A tryptophan sits on a helix at this site, with lysines, arginines and a glutamate nearby. It belongs to a Spo0A C-terminal domain-containing protein from Eubacteriales, our target, and the binder is an antibody Fv. Nothing here is measured at the bench: all structures and effects on binding come from computation.

Target: MKIYSEDAYHLLHRLGATANYTGFSYLVRALQLCAEEPERLLLVTKWLYPDVAKQYGTNWKAVERNIRTVGRVIWNSNRPLLEDLARRELSQKPCTAQLLAILHASLLPSGSSTDEE

Starting design: VH: DVQLQESGPSLVKPSQTLSLTCSVTGDSITDEYWSWIRKFPGNRLEYMGYVDDAGNTDYNPSLKSRISITRDTSKNQYYLDLNSVTTEDTATYYCANVDLEYWGQGTLVTVSA VL: DIVLTQSPATLSVTPGNSVSLSCRASQSVDNFLHWYQQKSHESPRLLIKAADERLSGIPSRFSGSGSGTDFTLSINSVETEDFGMYFCQQDRGFHDTFGGGTKLEIK

Co-folded model of the target and the binder:
């Protein structure tokens, strides 16, 4: 599962995030890496963020901080859509790892599980 | 305008727990990762660990059995507890964000009988 | 852990002259090497991030260079306000580490 950059771009726009945020690009790249290797979501600070950081000439701390800013924008701009993607109500803004997991799952092709009992 | 300020005792006896508070203003502690750093006599700096935006921690391995970093989001404060201190823990303790761009003023803690 | 070795430990200089401070890493930190100034009774102040990026408000006489394992902080035409401790710090690894510091003092 490689490259969903246009799908991720449009989803983030629907959520109220725009490309003028540095974290927008980091988040799109993080989602691409998770599409290639979903286990990165289990190791965000030790694998996912460092891999994004390498591409952008920065460190994992800056990657996380900038994605977190986008997460706050999303929470304030379109919480209902974020909850729809999470398939549950969210009592508080998700942390950056939870946000990534929600977005990753929503960008996967639909499986056959939706037609079960 | 983020500001950080350490508070706590300046003198702790050996074998006791060193407990410090960092008060953060100008930002919510749930919007950042927060660190503790210390500077020993002789100017050696040591990174102690951080607490993330979900309250999870990562510690310097040399301190892992003795250190605890916690937070109270309602007070916008985070804390350092260092157990079983010795005179070797005498240092100036700083709180800072994880990027080490914003630092508190530092507080000297002396461990002495 | 990544060990940062700073040299010299003390550097005496007459104001107006230029100096270079060295930081060497035990393994590559790419460009994730940062420089701090600390004057007596003050907190560390970030001068240079990512090896060569001077922060806003830092005088242009400060510059950083290097990558991988060998890094240099240069101060052209040292001023009396520049005396104090200088530390390098890396955050390429899982745990930040600092160099042992260089004391810049008046000759």
């Amino acid at each position: 599962m490689k490259i969903y950059s246009e799908d991720a771009y449009h989803l983030l726009h629907r959520l109220g995030a725009t490309a003028n945020y540095t974290g927008f690009s980091y988040l799109v790249r993080a989602l691409q890496l998770c599409a290639e290797e979903p286990e990165r979501l289990l190791l965000v600070t030790k694998w996912l963020y460092p891999d994004v950081a390498k591409q952008y000439g920065t460190n994992w701390k800056a990657v996380e901080r900038n994605i977190r800013t986008v997460g706050r924008v999303i929470w304030n701009s379109n919480r209902p859509l974020l909850e729809d993607l999470a398939r549950r109500e969210l009592s508080q803004k998700p942390c950056t790892a939870q946000l990534l997991a929600i977005l990753h799952a929503s960008l996967l092709p639909s499986g056959s599980s939706t037609d079960e009992e | 305008d983020v500001q950080l300020q350490e508070s706590g005792p300046s003198l702790v006896k050996p074998s006791q727990t060193l407990s410090l508070t960092c008060s953060v203003t100008g930002d919510s502690i749930t919007d950042e990762y927060w660190s503790w750093i210390r500077k020993f006599p002789g100017n050696r700096l040591e990174y102690m660990g951080y607490v993330d935006d979900a309250g999870n921690t990562d510690y310097n391995p040399s301190l892992k059995s003795r250190i605890s970093i916690t937070r109270d989001t309602s007070k916008n404060q985070y804390y350092l507890d260092l157990n079983s201190v010795t005179t070797e823990d005498t240092a100036t303790y700083y709180c800072a964000n994880v990027d080490l761009e914003y630092w508190g003023q530092g507080t000297l803690v002396t461990v002495s009988a | 852990d990544i060990v940062l070795t700073q040299s010299p430990a003390t550097l005496s200089v007459t104001p107006g002259n230029s100096v270079s401070l060295s930081c060497r890493a035990s393994q590559s930190v790419d460009n994730f090497l940062h420089w701090y100034q600390q004057k007596s009774h003050e907190s560390p102040r970030l001068l240079i991030k990512a090896a060569d990026e001077r922060l806003s408000g830092i005088p242009s006489r400060f510059s950083g260079s290097g990558s991988g394992t060998d890094f240099t902080l240069s101060i052209n035409s040292v001023e009396t306000e520049d005396f104090g401790m200088y530390f390098c710090q890396q955050d390429r690894g899982f745990h930040d580490t600092f160099g042992g510091g260089t004391k810049l003092e008046i000759k």

Numbering is sequential along each chain. Antibody residues are marked heavy or light; other residues are the target's.

Initially, heavy Y33 and Y50 lie against the tryptophan, W60, and light F32 rests on a loop at T58 and N59. Salt bridges join heavy D31 to R72, heavy E32 to R68, heavy D58 to K46, heavy D99 to R65 and light D96 to K61.

## Step 1: heavy 53, light 91

Problem: Predict the consequence of heavy D53E with light D91A for target engagement.

Solution: Weaker engagement is predicted. Heavy D53, in CDR-H2, touches R68 near the like-charged E64, and glutamate keeps that charge. Alanine cannot supply the side-chain hydrogen bond that light D91, in CDR-L3, offers N59. The variant has no reliable pose, so the cause stays open.

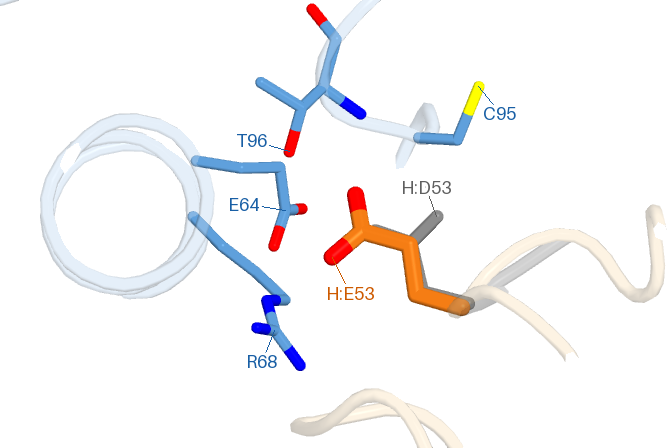
Heavy D53E overlaid on the earlier pose near E64 and R68, with the old side chain gray, the new orange and target residues blue. These views use one predicted model apiece and draw its polar contacts as dashes; the text goes by what most predictions agree on, which may be fewer bonds.

## Step 2: light 91 and 96

Problem: Can light D91G with light D96N be regarded as beneficial?

Solution: No, the pair is predicted to be inconsequential. Glycine only grazes N59, and asparagine turns the CDR-L3 salt bridge with K61 into a hydrogen bond. New heavy-chain contacts with L42, T45 and K46 may compensate.

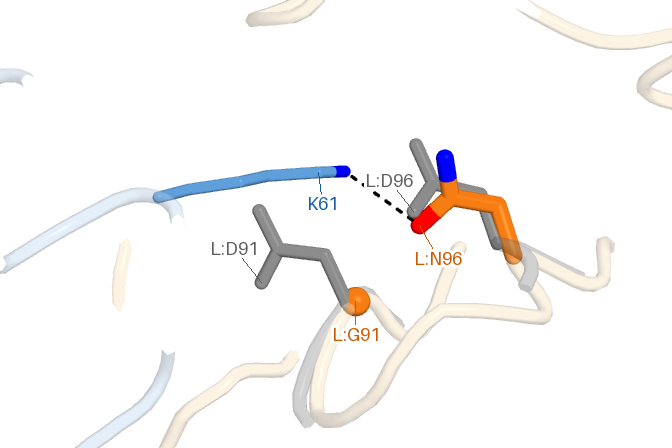
Light D91G and D96N beside K61, with the old binder overlaid on the new pose.

## Step 3: heavy 98, light 96

Problem: What happens to binding if we go with heavy V98E and light D96Y?

Solution: Predicted binding gets weaker. Heavy V98, in CDR-H3, lies against K61 and hydrogen-bonds to it through the backbone. The mutations add a charge there and remove light D96's salt-bridging carboxylate. With the pose uncertain, either could be responsible.

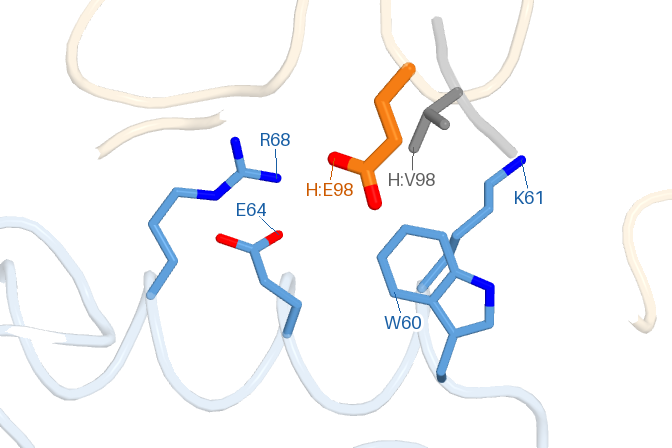
Heavy V98E near W60, K61 and E64.

## Step 4: heavy 50, light 32

Problem: Is heavy Y50I with light F32S likely to make the binder stickier?

Solution: No, predicted binding is about unchanged. Isoleucine in CDR-H2 still meets W60, suggesting that a nonaromatic hydrophobe can serve. In CDR-L1, serine trades the ring's packing against T58 and N59 for a hydrogen bond to N59.

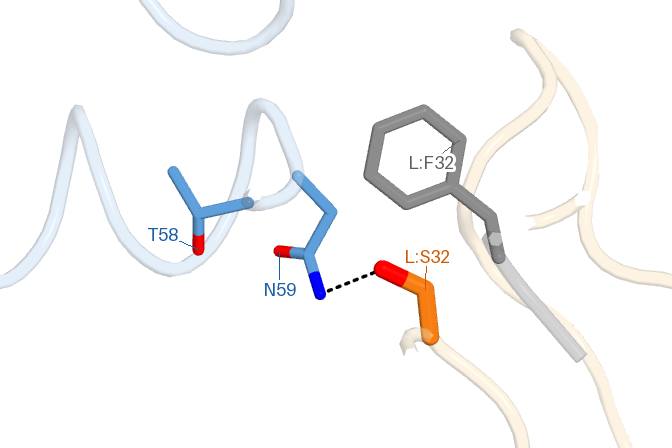
Light F32S beside T58 and N59.

## Step 5: heavy 31 and 53

Problem: Does the variant with heavy D31Q and D53Y hold the target more tightly?

Solution: Seemingly not; its modelled grip stays similar, though the pose shifts. In CDR-H1, heavy 31 gives up R68 and R72 for hydrogen bonds to K93. Tyrosine leaves the aspartate's place by E64 and R68 to lie against C95 and A97. The gains and losses may balance.

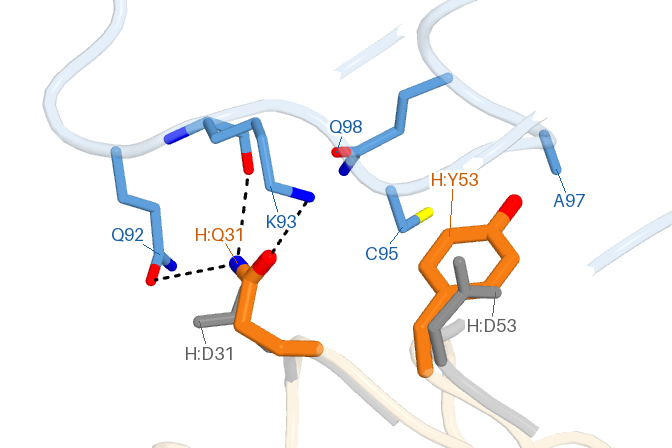
Heavy D31Q and D53Y near K93, C95 and A97, with the old binder overlaid on the new pose.

## Step 6: light 91

Problem: After light D91P, how well does this binder bind?

Solution: Less well than before, by prediction, and no dependable pose emerges. Proline lacks both the carboxylate that bonded to N59 and a backbone NH. It also constrains the loop, which may be part of the cost.

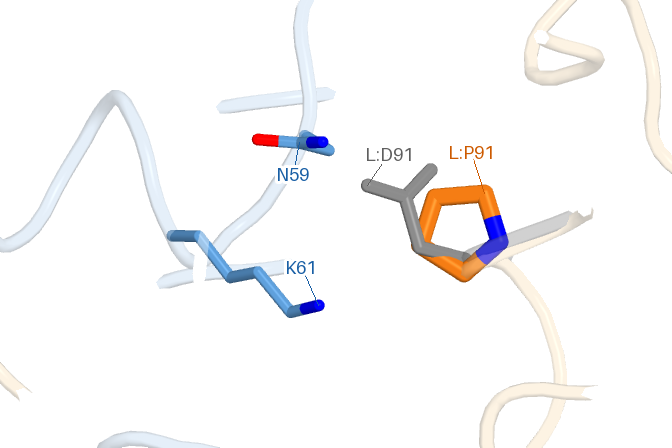
Light D91P overlaid on the earlier pose near N59 and K61.

## Step 7: light 32 and 91

Problem: Predict the effect of light F32Y with light D91N on engagement.

Solution: Expect weaker engagement. Both original residues touch N59; one gains a hydroxyl and the other loses its charge. The changes look conservative, but no trustworthy pose is available to explain the decline.

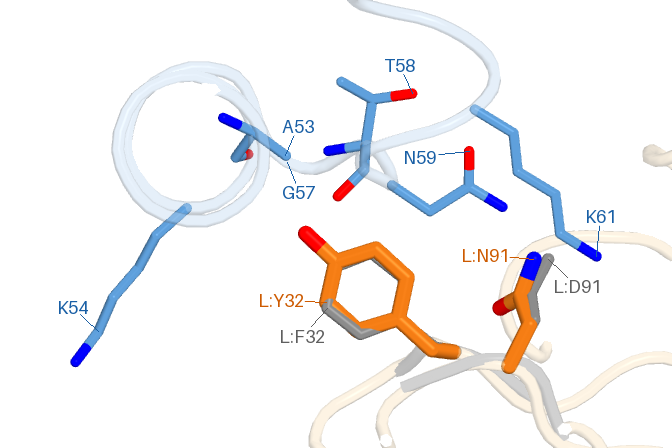
Light F32Y and D91N overlaid on the earlier pose near T58, N59 and K61.

## Step 8: heavy 53, light 91

Problem: Can heavy D53Y with light D91L be considered beneficial?

Solution: No, the pair is predicted to be detrimental, and the pose is unresolved. Leucine cannot replace the side-chain hydrogen bond to N59. Since heavy D53Y was tolerated in step 5, suspicion falls on leucine, although the accompanying mutations differ.

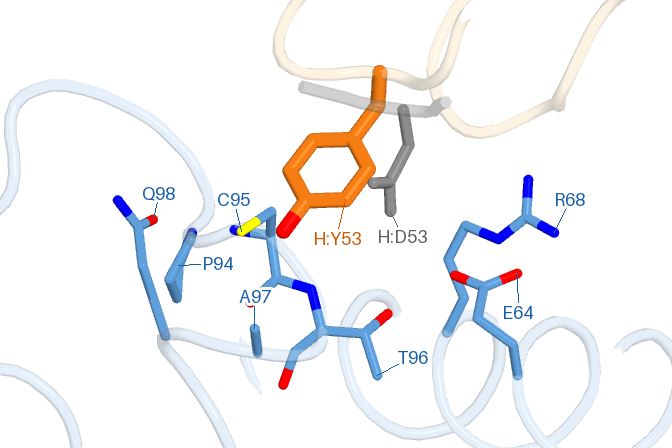
Heavy D53Y overlaid on the earlier pose near E64, R68 and C95.

## Step 9: heavy 53, light 96

Problem: What happens if we choose heavy D53L and light D96Y?

Solution: Modelled binding weakens, with no convincing pose. Leucine removes the charge near E64 and R68, while tyrosine removes the acid paired with K61. Both variants carrying light D96Y fare worse, hinting that a bulky ring suits that spot poorly.

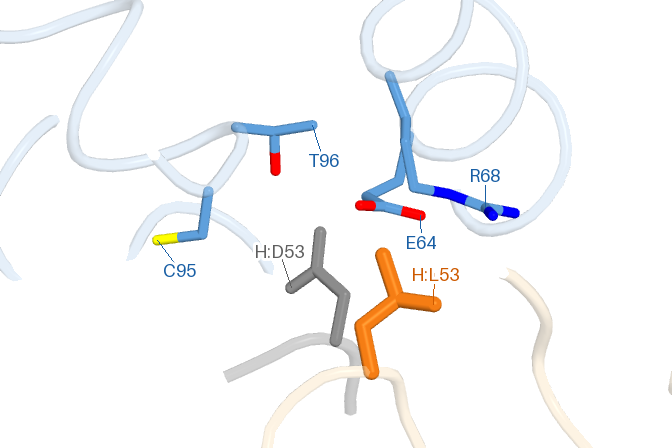
Heavy D53L near E64, R68 and T96.

## Step 10: light 91

Problem: Is light D91E likely to make the binder stickier?

Solution: Yes, it is predicted to be stickier. Aspartate only hydrogen-bonded to N59. Glutamate holds N59 through its backbone, lies along K61 and forms a salt bridge with it. That added charge pairing plausibly explains the gain, and this becomes the best design so far.

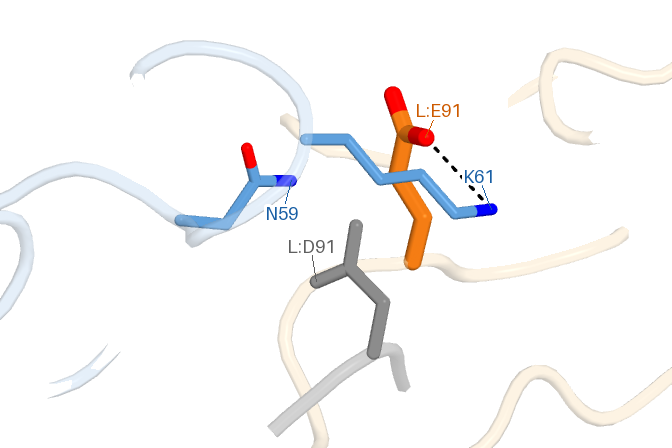
Light D91E beside N59 and K61.

## Step 11: heavy 30, light 32

Problem: Does the variant with heavy T30D and light F32A hold on more tightly?

Solution: Seemingly not; its predicted grip loosens and its pose is uncertain. Heavy T30, in CDR-H1, only brushed Q92 and C95. Alanine removes the ring against T58 and N59 without offering serine's hydrogen bond, though the new heavy-chain charge could also matter.

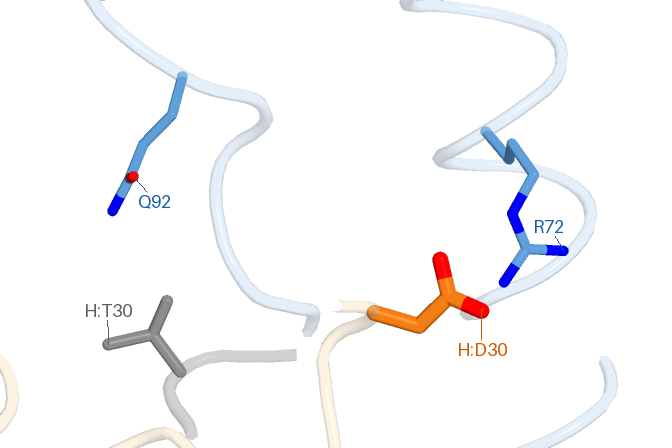
Heavy T30D overlaid on the earlier pose near R72 and Q92.

## Step 12: heavy 98, light 31

Problem: After heavy V98N and light N31K, how well does the binder bind?

Solution: Better than before, the model predicts. Asparagine keeps the backbone hydrogen bond to K61 but loses valine's packing against W60 and K61, and heavy Y50 loses touch with T45. Light 31, in CDR-L1, makes no lasting contact before or after. The contacts do not explain the gain. Both mutations join light E91 in the best design so far.

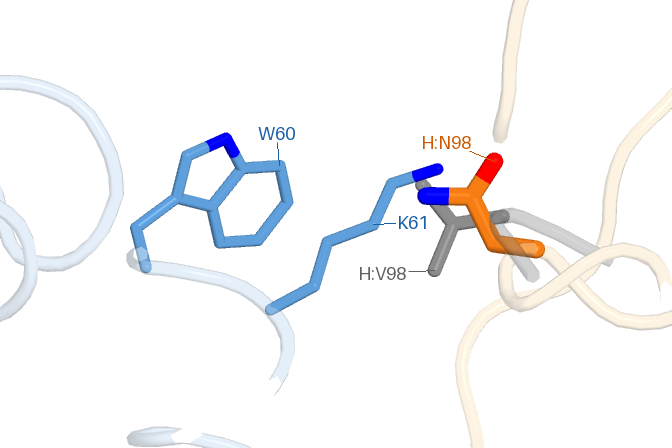
Heavy V98N beside W60 and K61.

## Step 13: heavy 33 and 58

Problem: Predict the consequence of heavy Y33W with heavy D58N.

Solution: Computed engagement is weaker. In CDR-H1, tryptophan keeps W60 and E64, adds a hydrogen bond to E64 and reaches R68, but leaves T45. Asparagine in CDR-H2 loses the K46 salt bridge, and heavy D53 loses hydrogen bonds it now makes to T96. The losses may outweigh the larger ring's gains.

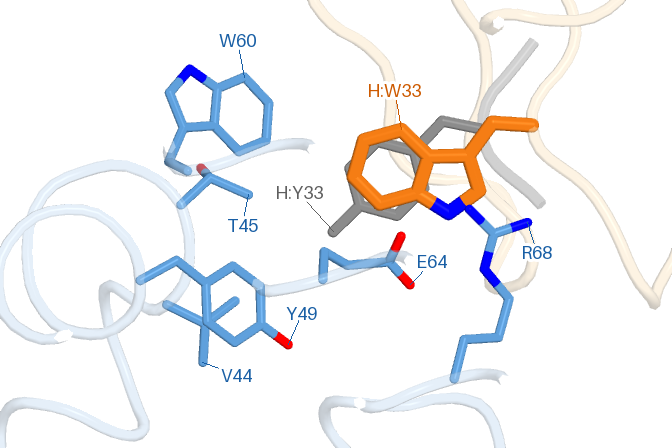
Heavy Y33W near T45, W60, E64 and R68.

## Step 14: heavy 31 and 58

Problem: Can heavy D31Y with heavy D58N be regarded as beneficial?

Solution: No, the prediction is unfavorable. Heavy D31 now pairs with K93 and bonds to R68 through its backbone, whereas tyrosine merely skims K93 and C95. Asparagine hardly reaches K46. Losing charge pairing at both positions is a plausible cause.

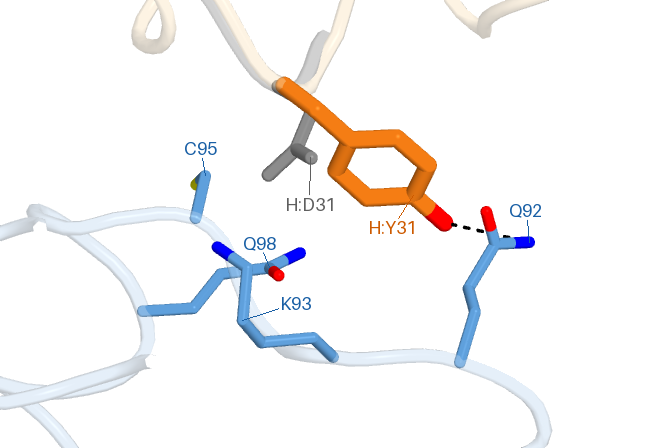
Heavy D31Y near K93 and C95, with the old binder overlaid on the new pose.

## Step 15: heavy 33, light 32

Problem: What happens to binding with heavy Y33H and light F32T?

Solution: Predicted binding gets far weaker, and no pose is credible. Smaller, polar side chains replace the tyrosine against T45, W60 and E64 and the phenylalanine against T58 and N59. Shrinking both may remove too much packing, but their shares cannot be separated.

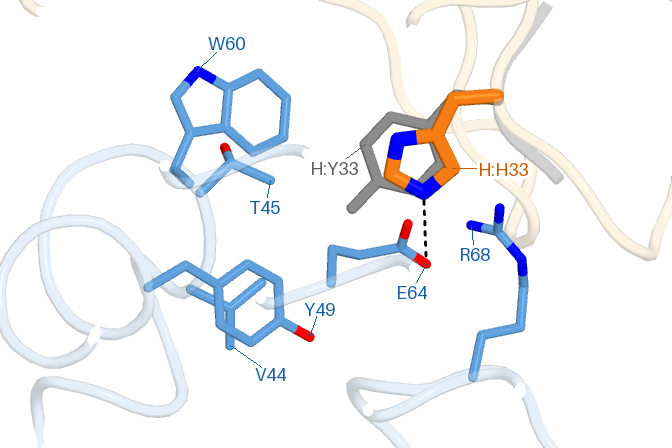
Heavy Y33H near T45, W60 and E64.

## Step 16: heavy 58, light 92

Problem: Is heavy D58Y with light R92S likely to make the binder stickier?

Solution: No, the model finds it less sticky. Tyrosine forfeits the K46 salt bridge and finds no steady partner. Serine in CDR-L3 grazes N59 where arginine had no lasting contact, while light E91 swaps its side-chain hold on N59 for a backbone bond. Every variant lacking heavy D58 declines, suggesting its charge matters, though each carries another mutation.

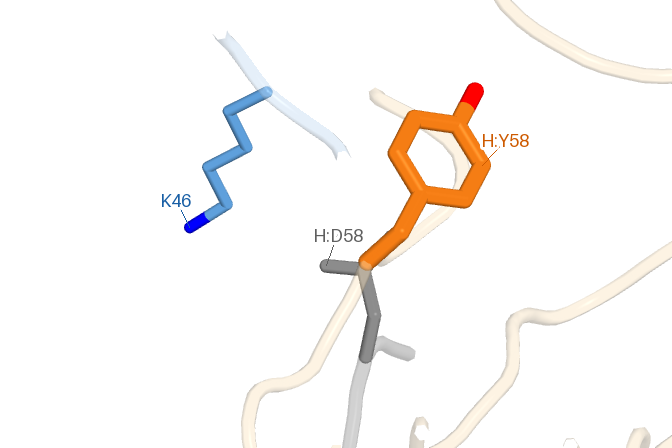
Heavy D58Y near K46.

## Step 17: light 91

Problem: Does the light E91Q variant hold the target more tightly?

Solution: Seemingly not; its computed grip loosens. Glutamine touches K61 and bonds to N59 through its backbone, but loses the salt bridge and the side-chain bond to N59. Heavy N98 gains contact with K61, apparently too little to compensate. Because size hardly changes, this points to charge.

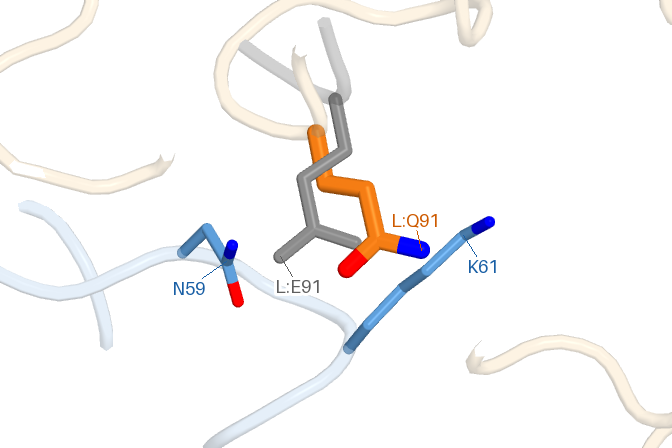
Light E91Q beside N59 and K61.

## Step 18: heavy 32, light 91

Problem: After heavy E32D and light E91D, how well does the binder bind?

Solution: Far better than before, by prediction, and both mutations are kept. In CDR-H1, heavy D32 retains the R68 salt bridge despite approaching E64. Light D91 bonds to N59 through backbone and side chain and, unlike at the start, salt-bridges K61. Heavy Y33 gains a hydrogen bond to T45, light F94 settles against T45, and heavy N98 against K61.

The shorter acids may allow a closer fit, but neither can be credited alone. Set beside step 10, this suggests that the preferred length at light 91 depends on the surrounding residues.

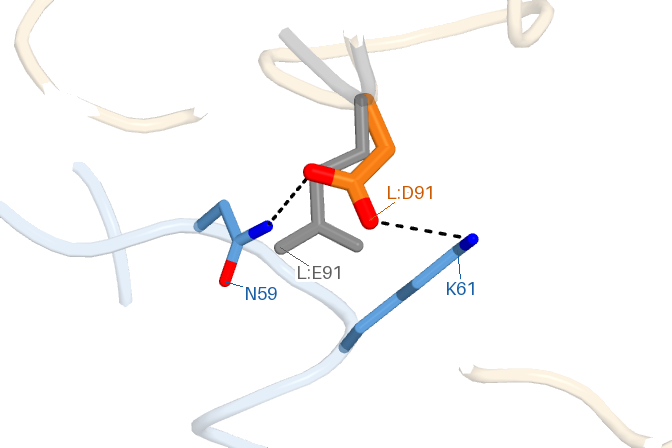
Light E91D beside N59 and K61.

## What the target wants

The design from step 18 is the best overall, with a confidently modelled interface and far better predicted binding than the start. It carries heavy E32D, heavy V98N and light N31K, with light 91 back to aspartate.

Final design: VH: DVQLQESGPSLVKPSQTLSLTCSVTGDSITDDYWSWIRKFPGNRLEYMGYVDDAGNTDYNPSLKSRISITRDTSKNQYYLDLNSVTTEDTATYYCANNDLEYWGQGTLVTVSA VL: DIVLTQSPATLSVTPGNSVSLSCRASQSVDKFLHWYQQKSHESPRLLIKAADERLSGIPSRFSGSGSGTDFTLSINSVETEDFGMYFCQQDRGFHDTFGGGTKLEIK

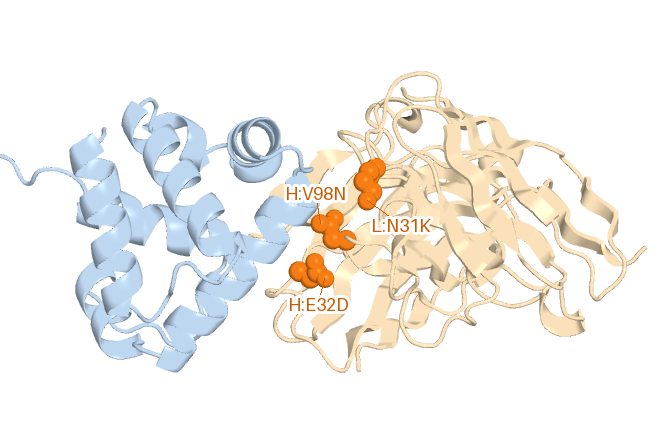
The final complex, with the target pale blue, the binder pale orange and side chains that differ from the start as orange spheres.

The predictions favor acids facing the target's basic residues: light D91 and D96 at K61, heavy D58 at K46, heavy D32 at R68, heavy D99 at R65 and heavy D31 at K93. The clearest case is light 91, where a carboxylate can engage both N59 and K61.

They also favor hydrophobic cover for W60, supplied by heavy Y33, heavy Y50 and light F94, with isoleucine tolerated at heavy 50. Light 32 seems to need a phenyl ring against T58 and N59, or a serine that hydrogen-bonds there. Heavy N98 holds K61 through its backbone, and heavy D53 bonds to T96.

The predictions argue against proline or glutamine at light 91. On the weaker evidence of paired mutations, they also discourage other neutral residues there (glycine was tolerated once), tyrosine at light 96, removing the charge at heavy 58, and shrinking heavy 33 and light 32 together.